The target is the putative Se/S carrier protein-like domain-containing protein from Eubacteriales.

Target sequence: MPEYVVLFYTHSGAIKFDRKAKKKGCRAELMPVPRKLSSNCGVSAKIQLDGSIHELIDDEIEKIYLICEKEYQLTYSHE

Starting nanobody, numbered sequentially along the chain: QVQLVESGGGLVQAGDSLRLSCAASGRTSSRLNMAWFRQAPGKEREFVAAINSRGTTTYYADSVRGRFTISKDNAKNTVNLRMNSLKSEDTAIYYCAATLLILELDPYDESNYAYWGQGTQVTVSS

Computed backbone of the complex, before any changes:
């Protein structure tokens, strides 16, 4: 099951994401941004999905990385 | 929330040209990376062409390279597929597909595309 790290522009964006994930039956873990990654905000979310992450994307998300064998692969960037 | 509507399909003769269009609407539609897939009778659906949301990077299946051109009209939020020198083997239902995910990783894999149109029939007769 694919696992992602989601980066946000603001802390409020991370909180909104967590609530949106719960509403859709997904569990997100809010955590500090991993040191291998750069972010405008110090909070990230880790989430594991069997389905498409598209339903969870909004304008407050800066980037999304797929976790693959302890590495991060960029899969979405707002810019 | 995203809707894709294809148009421009029809019956043409071998050697003719045809232009397919896909209009995207809904929230985030201006940021979509878009593609065309096709499915001929009795065959699996196959990749045809893709274009990133900015319209700056394109991808083509080998079978259509040099004959088909994908382009994006950002003002109309529309992706076009200009098909020249059509052959009978181009006969298929053509589907517009879209994703918010970065194309560079694998533009060819249909599982990366979250949104799909209903399809438009292209029939090329000899």
């Amino acid at each position: 099951m694919p696992e992602y790290v989601v980066l946000f522009y603001t802390h409020s964006g991370a909180i909104k994401f967590d609530r949106k994930a719960k509403k859709k039956g997904c569990r997100a873990e809010l955590m500090p941004v991993p040191r291998k990654l750069s972010s405008n905000c110090g909070v990230s979310a880790k989430i594991q999905l069997d389905g498409s992450i598209h339903e969870l994307i909004d304008d407050e998300i800066e980037k999304i990385y797929l976790i693959c064998e302890k590495e991060y692969q960029l899969t979405y960037s707002h810019e | 929330q995203v809707q894709l509507v294809e148009s421009g399909g029809g019956l043409v003769q071998a050697g003719d040209s045809l232009r397919l269009s896909c209009a995207a609407s809904g929230r985030t539609s201006s940021r979509l990376n878009m593609a065309w897939f096709r499915q001929a009778p009795g065959k699996e659906r196959e990749f045809v062409a893709a274009i990133n949301s900015r319209g700056t990077t394109t991808y083509y299946a080998d079978s259509v390279r040099g004959r088909f051109t994908i382009s994006k009209d950002n003002a109309k939020n529309t992706v076009n597929l200009r098909m020249n020198s059509l052959k009978s083997e181009d006969t298929a239902i053509y589907y517009c597909a879209a994703t918010l995910l970065i194309l560079e990783l694998d533009p060819y894999d249909e599982s990366n595309y979250a949104y799909w149109g209903q399809g438009t029939q292209v029939t090329v007769s000899s």

All structures and effects described here come from computation, and none has been measured in the laboratory.

The first step introduces p.Ile102Arg/p.Asn112Asp into the nanobody's CDR3, and predicted affinity decreases. In the starting design, Ile102 lies against a target strand at Leu74, Thr75 and Tyr76, and its backbone hydrogen-bonds to that of Thr75. Binder Asn112 only grazes target His54. The variant cannot be placed reliably, so its contacts are unknown. Partly burying a charged arginine is a plausible cost, though the two changes cannot be separated.

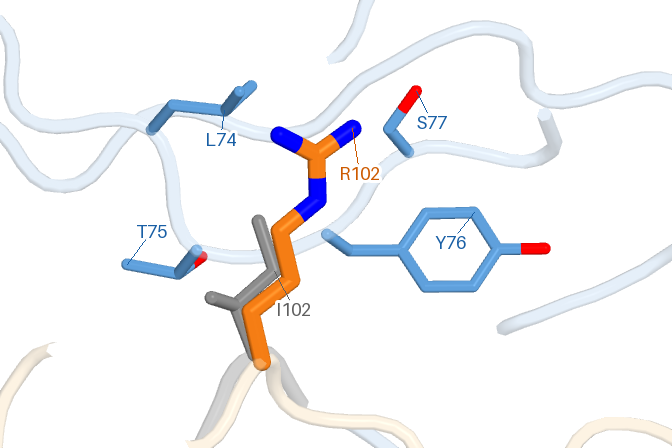
The change p.Ile102Arg is overlaid on the earlier pose, with the old side chain in gray, the new one in orange and target Leu74 to Ser77 in blue. Here and below, any dashes link polar atoms that lie close in one sampled model; the text goes by what most predictions agree on, which may be fewer bonds.

The pair p.Arg27Lys/p.Leu105Tyr is predicted to be deleterious. Binder Arg27, in CDR1, has no steady partner at this stage, whereas Leu105, in CDR3, rests on target Gln73 and Thr75. With no dependable model of the new complex, suspicion falls on the tyrosine chiefly because it replaces a contacting residue.

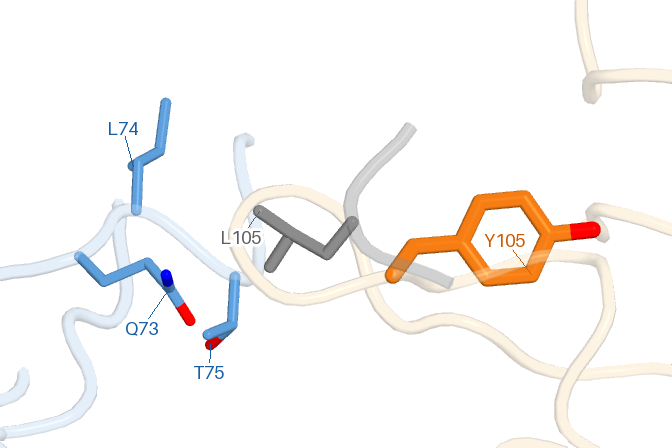
The change p.Leu105Tyr is overlaid on the earlier pose beside target Gln73, Leu74 and Thr75.

With p.Thr99Ser/p.Leu105Phe, predicted affinity decreases. Thr99, in CDR3, hydrogen-bonds to His54 on a target helix. Serine keeps the hydroxyl but lacks the methyl group that may help orient it, while phenylalanine brings a rigid ring to the place where leucine meets the target strand. The variant's binding mode is uncertain, and either change could be responsible.

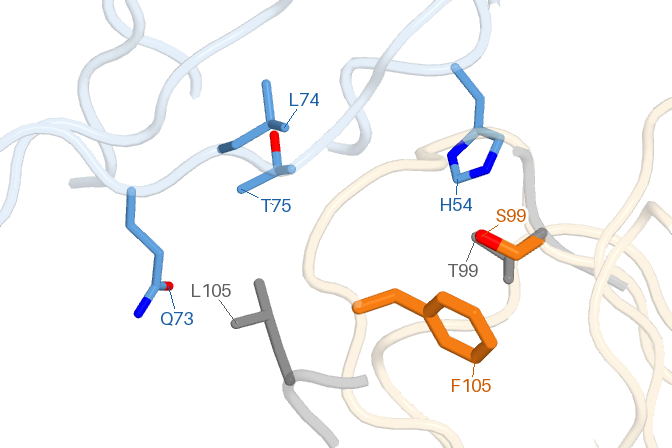
The pair p.Thr99Ser/p.Leu105Phe is superposed on the earlier pose with target His54 and Gln73 to Thr75.

The single change p.Arg31Ser, in CDR1, is predicted to be deleterious. Arg31 hydrogen-bonds to target Tyr76 and His78, including the backbone of the latter, and also lies against His78. No trustworthy pose emerges for the variant. Serine can form hydrogen bonds too, but it is probably too short to reach these partners.

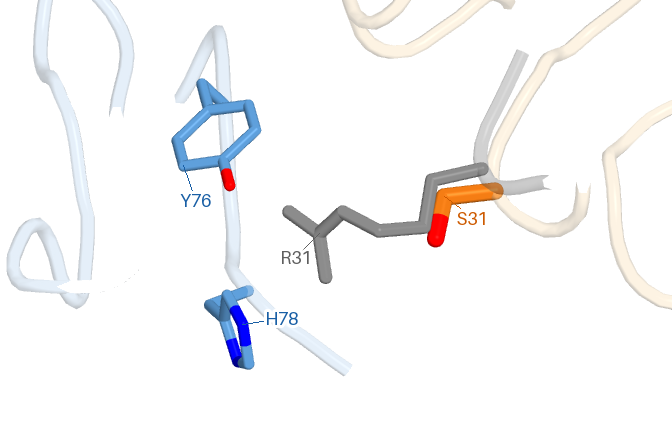
The change p.Arg31Ser is shown with target Tyr76 and His78.

Next comes p.Thr99Gln/p.Ile102Phe, which lowers predicted affinity. Both changes enlarge a contacting side chain, one facing target His54 and the other the strand from Leu74 to Tyr76. Crowding is a reasonable inference, but the variant's placement is too doubtful to show it.

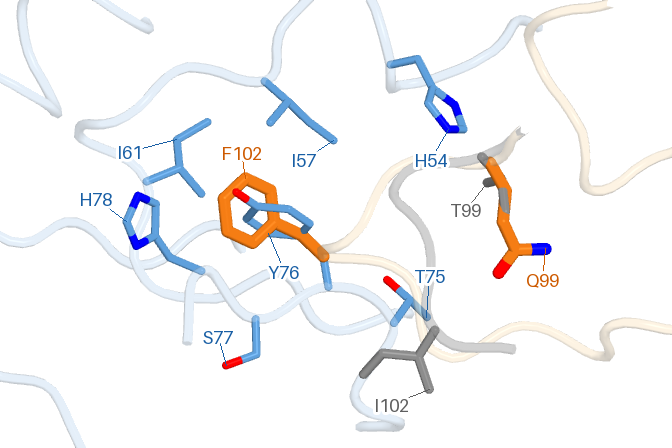
The pair p.Thr99Gln/p.Ile102Phe is overlaid on the earlier pose among target residues including His54, Ile57, Thr75 and Tyr76.

For p.Arg54Lys/p.Leu105Tyr, the prediction is a decrease in affinity. The binder's Arg54, in CDR2, makes no lasting contact with the target, and lysine preserves its charge. The new contacts cannot be established, but tyrosine at position 105 has now fared poorly alongside two different conservative changes.

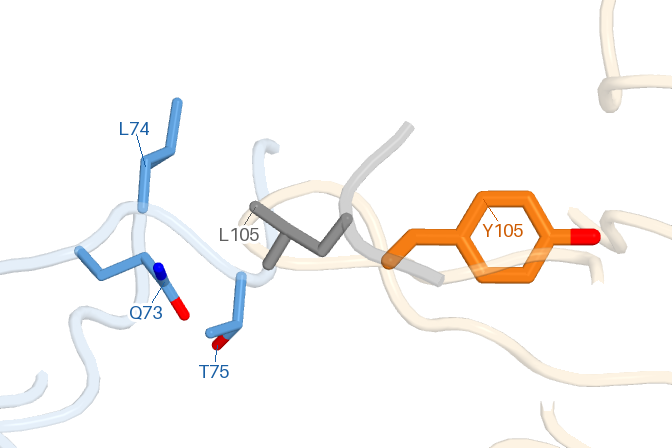
The p.Leu105Tyr change of this pair is superposed on the earlier pose near target Gln73 to Thr75.

The step p.Leu101Arg/p.Leu105Ile is predicted to be deleterious. Binder Leu101 leans on target His54, and arginine would bring a charge to that contact. Isoleucine keeps position 105 nonpolar but branches closer to the backbone, which may alter its fit against target Gln73 and Thr75. No reliable structure distinguishes these possibilities.

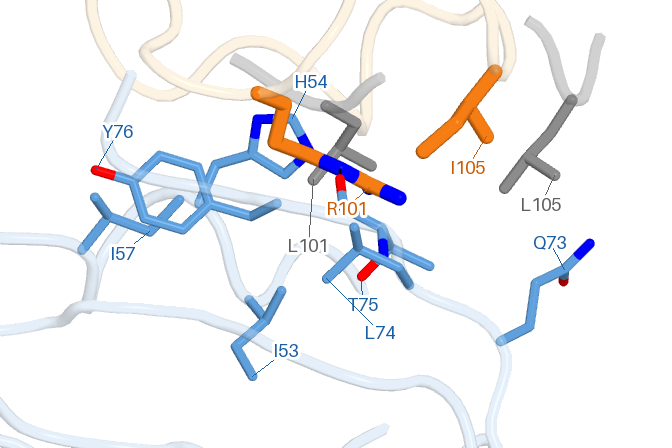
The pair p.Leu101Arg/p.Leu105Ile appears with target Ile53, His54, Ile57 and Gln73 to Tyr76.

On its own, p.Leu105Tyr decreases predicted affinity. The tyrosine is therefore sufficient for a loss, without either lysine that accompanied it earlier. The pose is again unresolved, but a bulky aromatic ring seems less suited than leucine to the surface formed by target Gln73 and Thr75.

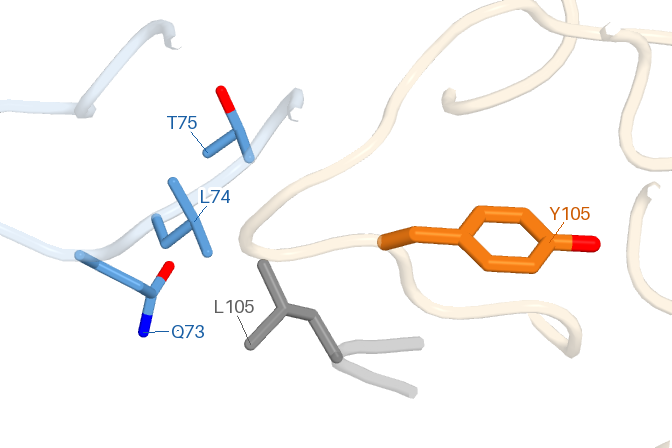
The lone change p.Leu105Tyr is overlaid on the earlier pose with target Gln73, Leu74 and Thr75.

The change p.Thr99Val is predicted to be deleterious. Valine has nearly the shape of threonine, with a methyl group in place of the hydroxyl, so it cannot make the side-chain hydrogen bond to target His54. Even without a credible model of the variant, this close comparison suggests that the polar group matters.

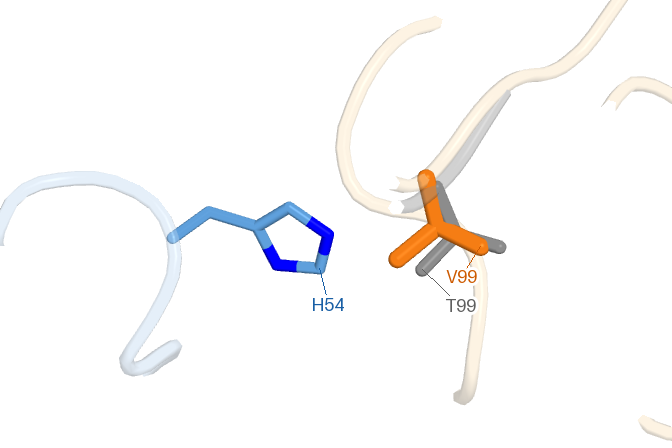
The change p.Thr99Val is superposed on the earlier pose beside target His54.

When p.Ile102Phe is made alone, predicted affinity decreases. The new side chain is still hydrophobic, so that property is evidently not enough against target Leu74, Thr75 and Tyr76. The ring may hinder the close approach needed for the backbone hydrogen bond to Thr75, although its position cannot be modelled with confidence. The starting design remains the incumbent.

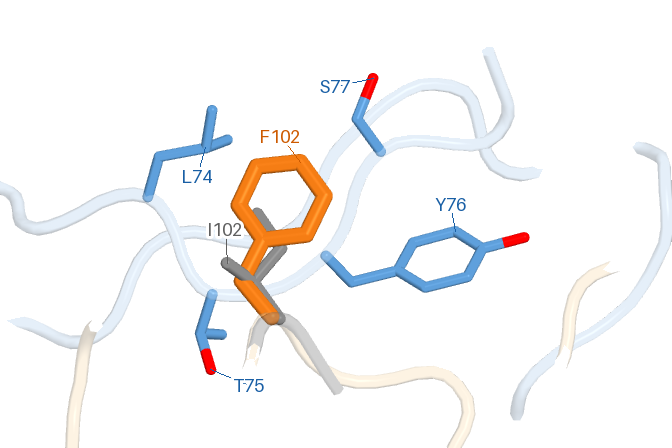
The change p.Ile102Phe is shown with target Leu74 to Ser77.

With p.Thr28Leu/p.Ile102Leu, predicted affinity increases greatly, and the variant becomes the incumbent. In CDR1, Thr28 has no stable contact, but its leucine replacement settles against target Ile57. The neighbouring binder residue, Arg27, gains a hydrogen bond to the backbone of Ile57. In CDR3, Leu102 keeps the contacts of isoleucine with target Leu74, Thr75 and Tyr76, including the backbone pairing. The new hydrophobic contact in CDR1 is the more visible explanation, but leucine may also fit the strand better, and neither change is tested alone.

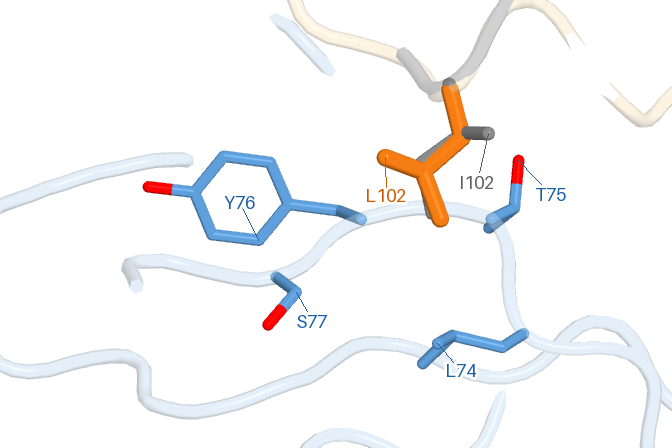
The change p.Ile102Leu is shown with target Leu74 to Ser77.

Applied to this incumbent, p.Arg27Glu/p.Leu100Ala is predicted to be deleterious. Arg27 hydrogen-bonds to the target backbone at both His54 and Ile57. Glutamate, whose carboxylate cannot donate to backbone carbonyls, finds no steady partner. In CDR3, Leu100 nestles among target His54, Ile57 and Tyr76, while alanine retains only the packing with Tyr76 and the hydrogen bond from its own backbone to His54. Polar and nonpolar contacts are lost together, and both losses may contribute.

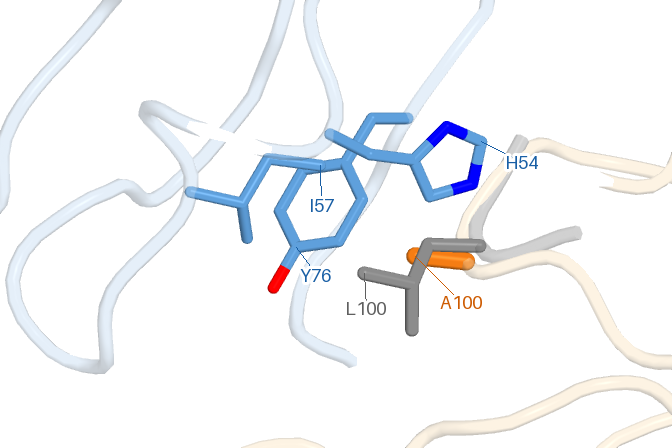
The change p.Leu100Ala appears with target His54, Ile57 and Tyr76.

After p.Arg31Tyr/p.Ala114Ser, predicted affinity decreases sharply. In the incumbent, Arg31 hydrogen-bonds to target Tyr76 and lies along His78, and Ala114 of CDR3 touches target His54. The variant has no well-defined bound arrangement. Tyrosine lacks the charge and flexibility of arginine, and the earlier loss with serine also points to position 31, but an added hydroxyl at position 114 could carry its own cost.

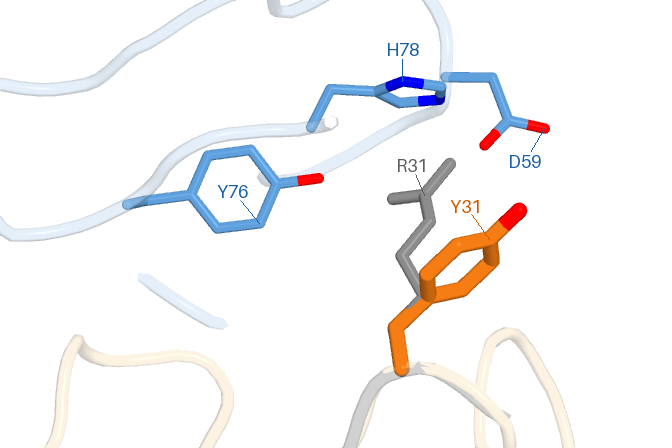
The change p.Arg31Tyr is overlaid on the earlier pose near target Asp59, Tyr76 and His78.

The combination p.Arg31Phe/p.Leu101Phe is predicted to be strongly deleterious. Phenylalanine at position 31 has no side-chain donor for target Tyr76, and at position 101 it enlarges the group facing target His54. The resulting contacts cannot be assigned. Removal of Arg31 is common to both large decreases, which makes it the likelier cause.

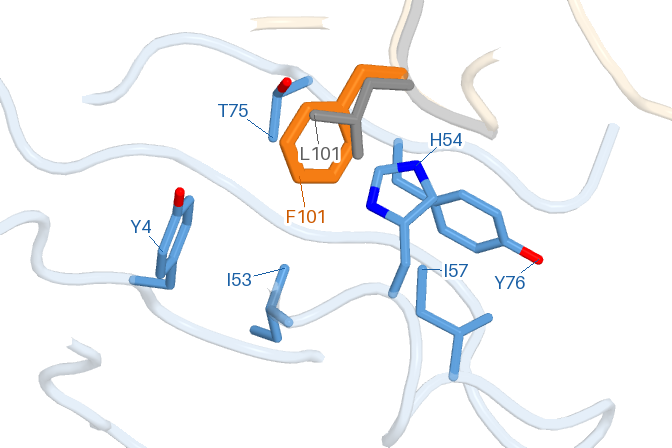
The change p.Leu101Phe is shown with target Tyr4, Ile53, His54, Ile57, Thr75 and Tyr76.

The single change p.Leu105Asn is predicted to be beneficial and is carried forward. In the incumbent, Leu105 touches only target Gln73. Asparagine preserves that contact and adds a hydrogen bond to the backbone of target Leu74. Being close to leucine in size, it appears to satisfy a polar group on the strand without the bulk of the aromatic residues tried earlier.

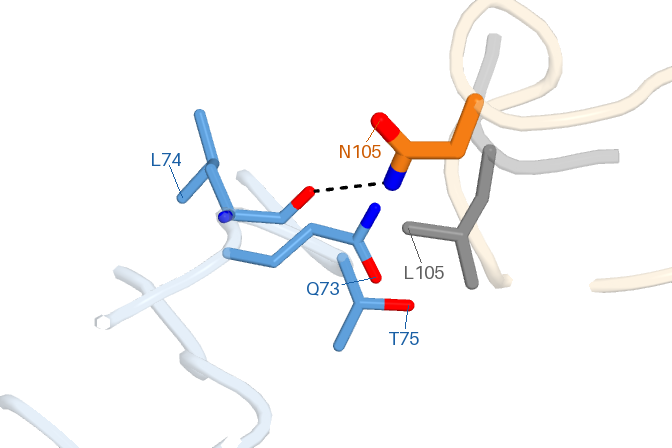
The change p.Leu105Asn appears beside target Gln73, Leu74 and Thr75.

At the same position, p.Asn105Glu decreases predicted affinity. Glutamate makes no persistent contact, giving up both the packing with target Gln73 and the bond to Leu74. It is longer, negatively charged and without the amide's donor, so the site seems to ask for more than polarity alone. Asn105 stays.

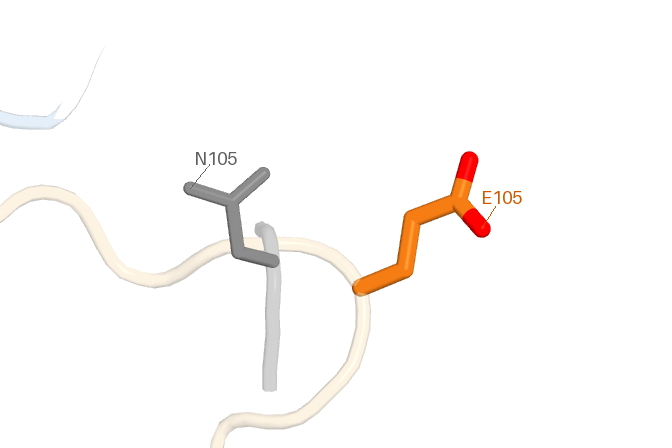
The change p.Asn105Glu is shown with the previous binder laid onto the new pose.

With p.Leu101Phe/p.Asn112Leu, predicted affinity increases, and both changes enter the incumbent. Where Leu101 touches only target His54, Phe101 reaches Ile53, His54 and Thr75, spanning helix and strand. Binder Asn105 also gains a hydrogen bond to Thr75. Position 112 has no stable contact before or after, so the contacts suggest a benefit from the broader ring, though they cannot exclude an indirect effect of Leu112. The result also supports the view that the earlier Phe101 variant suffers mainly from losing Arg31.

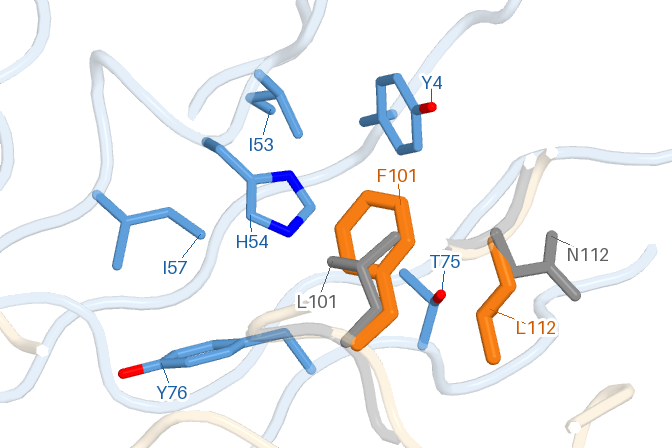
The pair p.Leu101Phe/p.Asn112Leu is shown with target residues including Ile53, His54 and Thr75.

The step p.Arg27His/p.Arg31Thr is predicted to be deleterious. His27 merely brushes target Asp58, in place of the arginine's hydrogen bonds to the backbone of His54 and Ile57. Thr31 keeps no hold on target Tyr76 or His78. Both replacements probably lack the necessary reach, though their shares of the loss are unknown, and the incumbent stands.

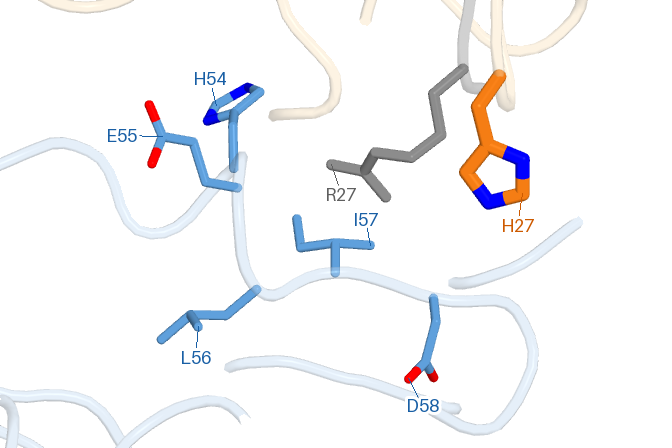
The change p.Arg27His appears with target His54 to Asp58.

The best design overall carries p.Thr28Leu/p.Leu101Phe/p.Ile102Leu/p.Leu105Asn/p.Asn112Leu. Its predicted affinity is far higher than that of the starting nanobody, and its interface is modelled with moderate confidence.

Final sequence: QVQLVESGGGLVQAGDSLRLSCAASGRLSSRLNMAWFRQAPGKEREFVAAINSRGTTTYYADSVRGRFTISKDNAKNTVNLRMNSLKSEDTAIYYCAATLFLLENDPYDESLYAYWGQGTQVTVSS

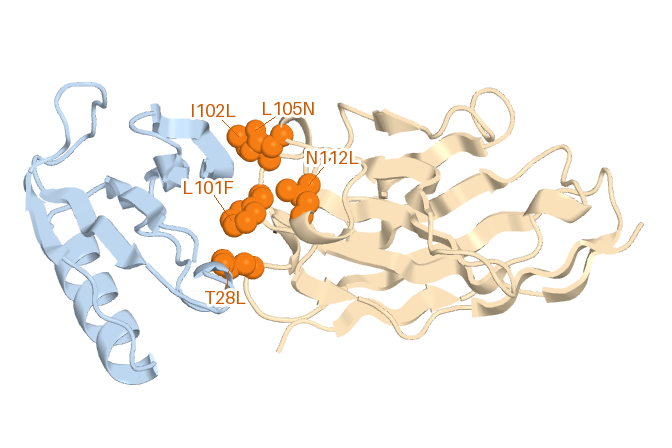
The whole final complex is shown with the target in pale blue, the binder in pale orange and the side chains that differ from the start as orange spheres.

The predictions favor a binder that engages two neighbouring parts of this target: the helix and loop from Ile53 to Ile57, and the strand and loop from Gln73 to His78. Around target His54, CDR3 supplies a hydroxyl at position 99 and ample hydrophobic side chains at 100 and 101, supported by Ala114 and Tyr115. Along the strand, the preference is for an aliphatic residue at binder position 102, backbone-paired with target Thr75, and a short neutral amide at 105. In CDR1, the favored arrangement has leucine at 28 against target Ile57, arginine at 27 reaching the target backbone, and arginine at 31 meeting target Tyr76 and His78.

The predictions disfavor every tested variant lacking Arg31, as well as removal of the hydroxyl at 99, aromatic rings at 102 or 105, and glutamate at 105. Paired changes also argue, less directly, against shortening Leu100 or replacing Arg27.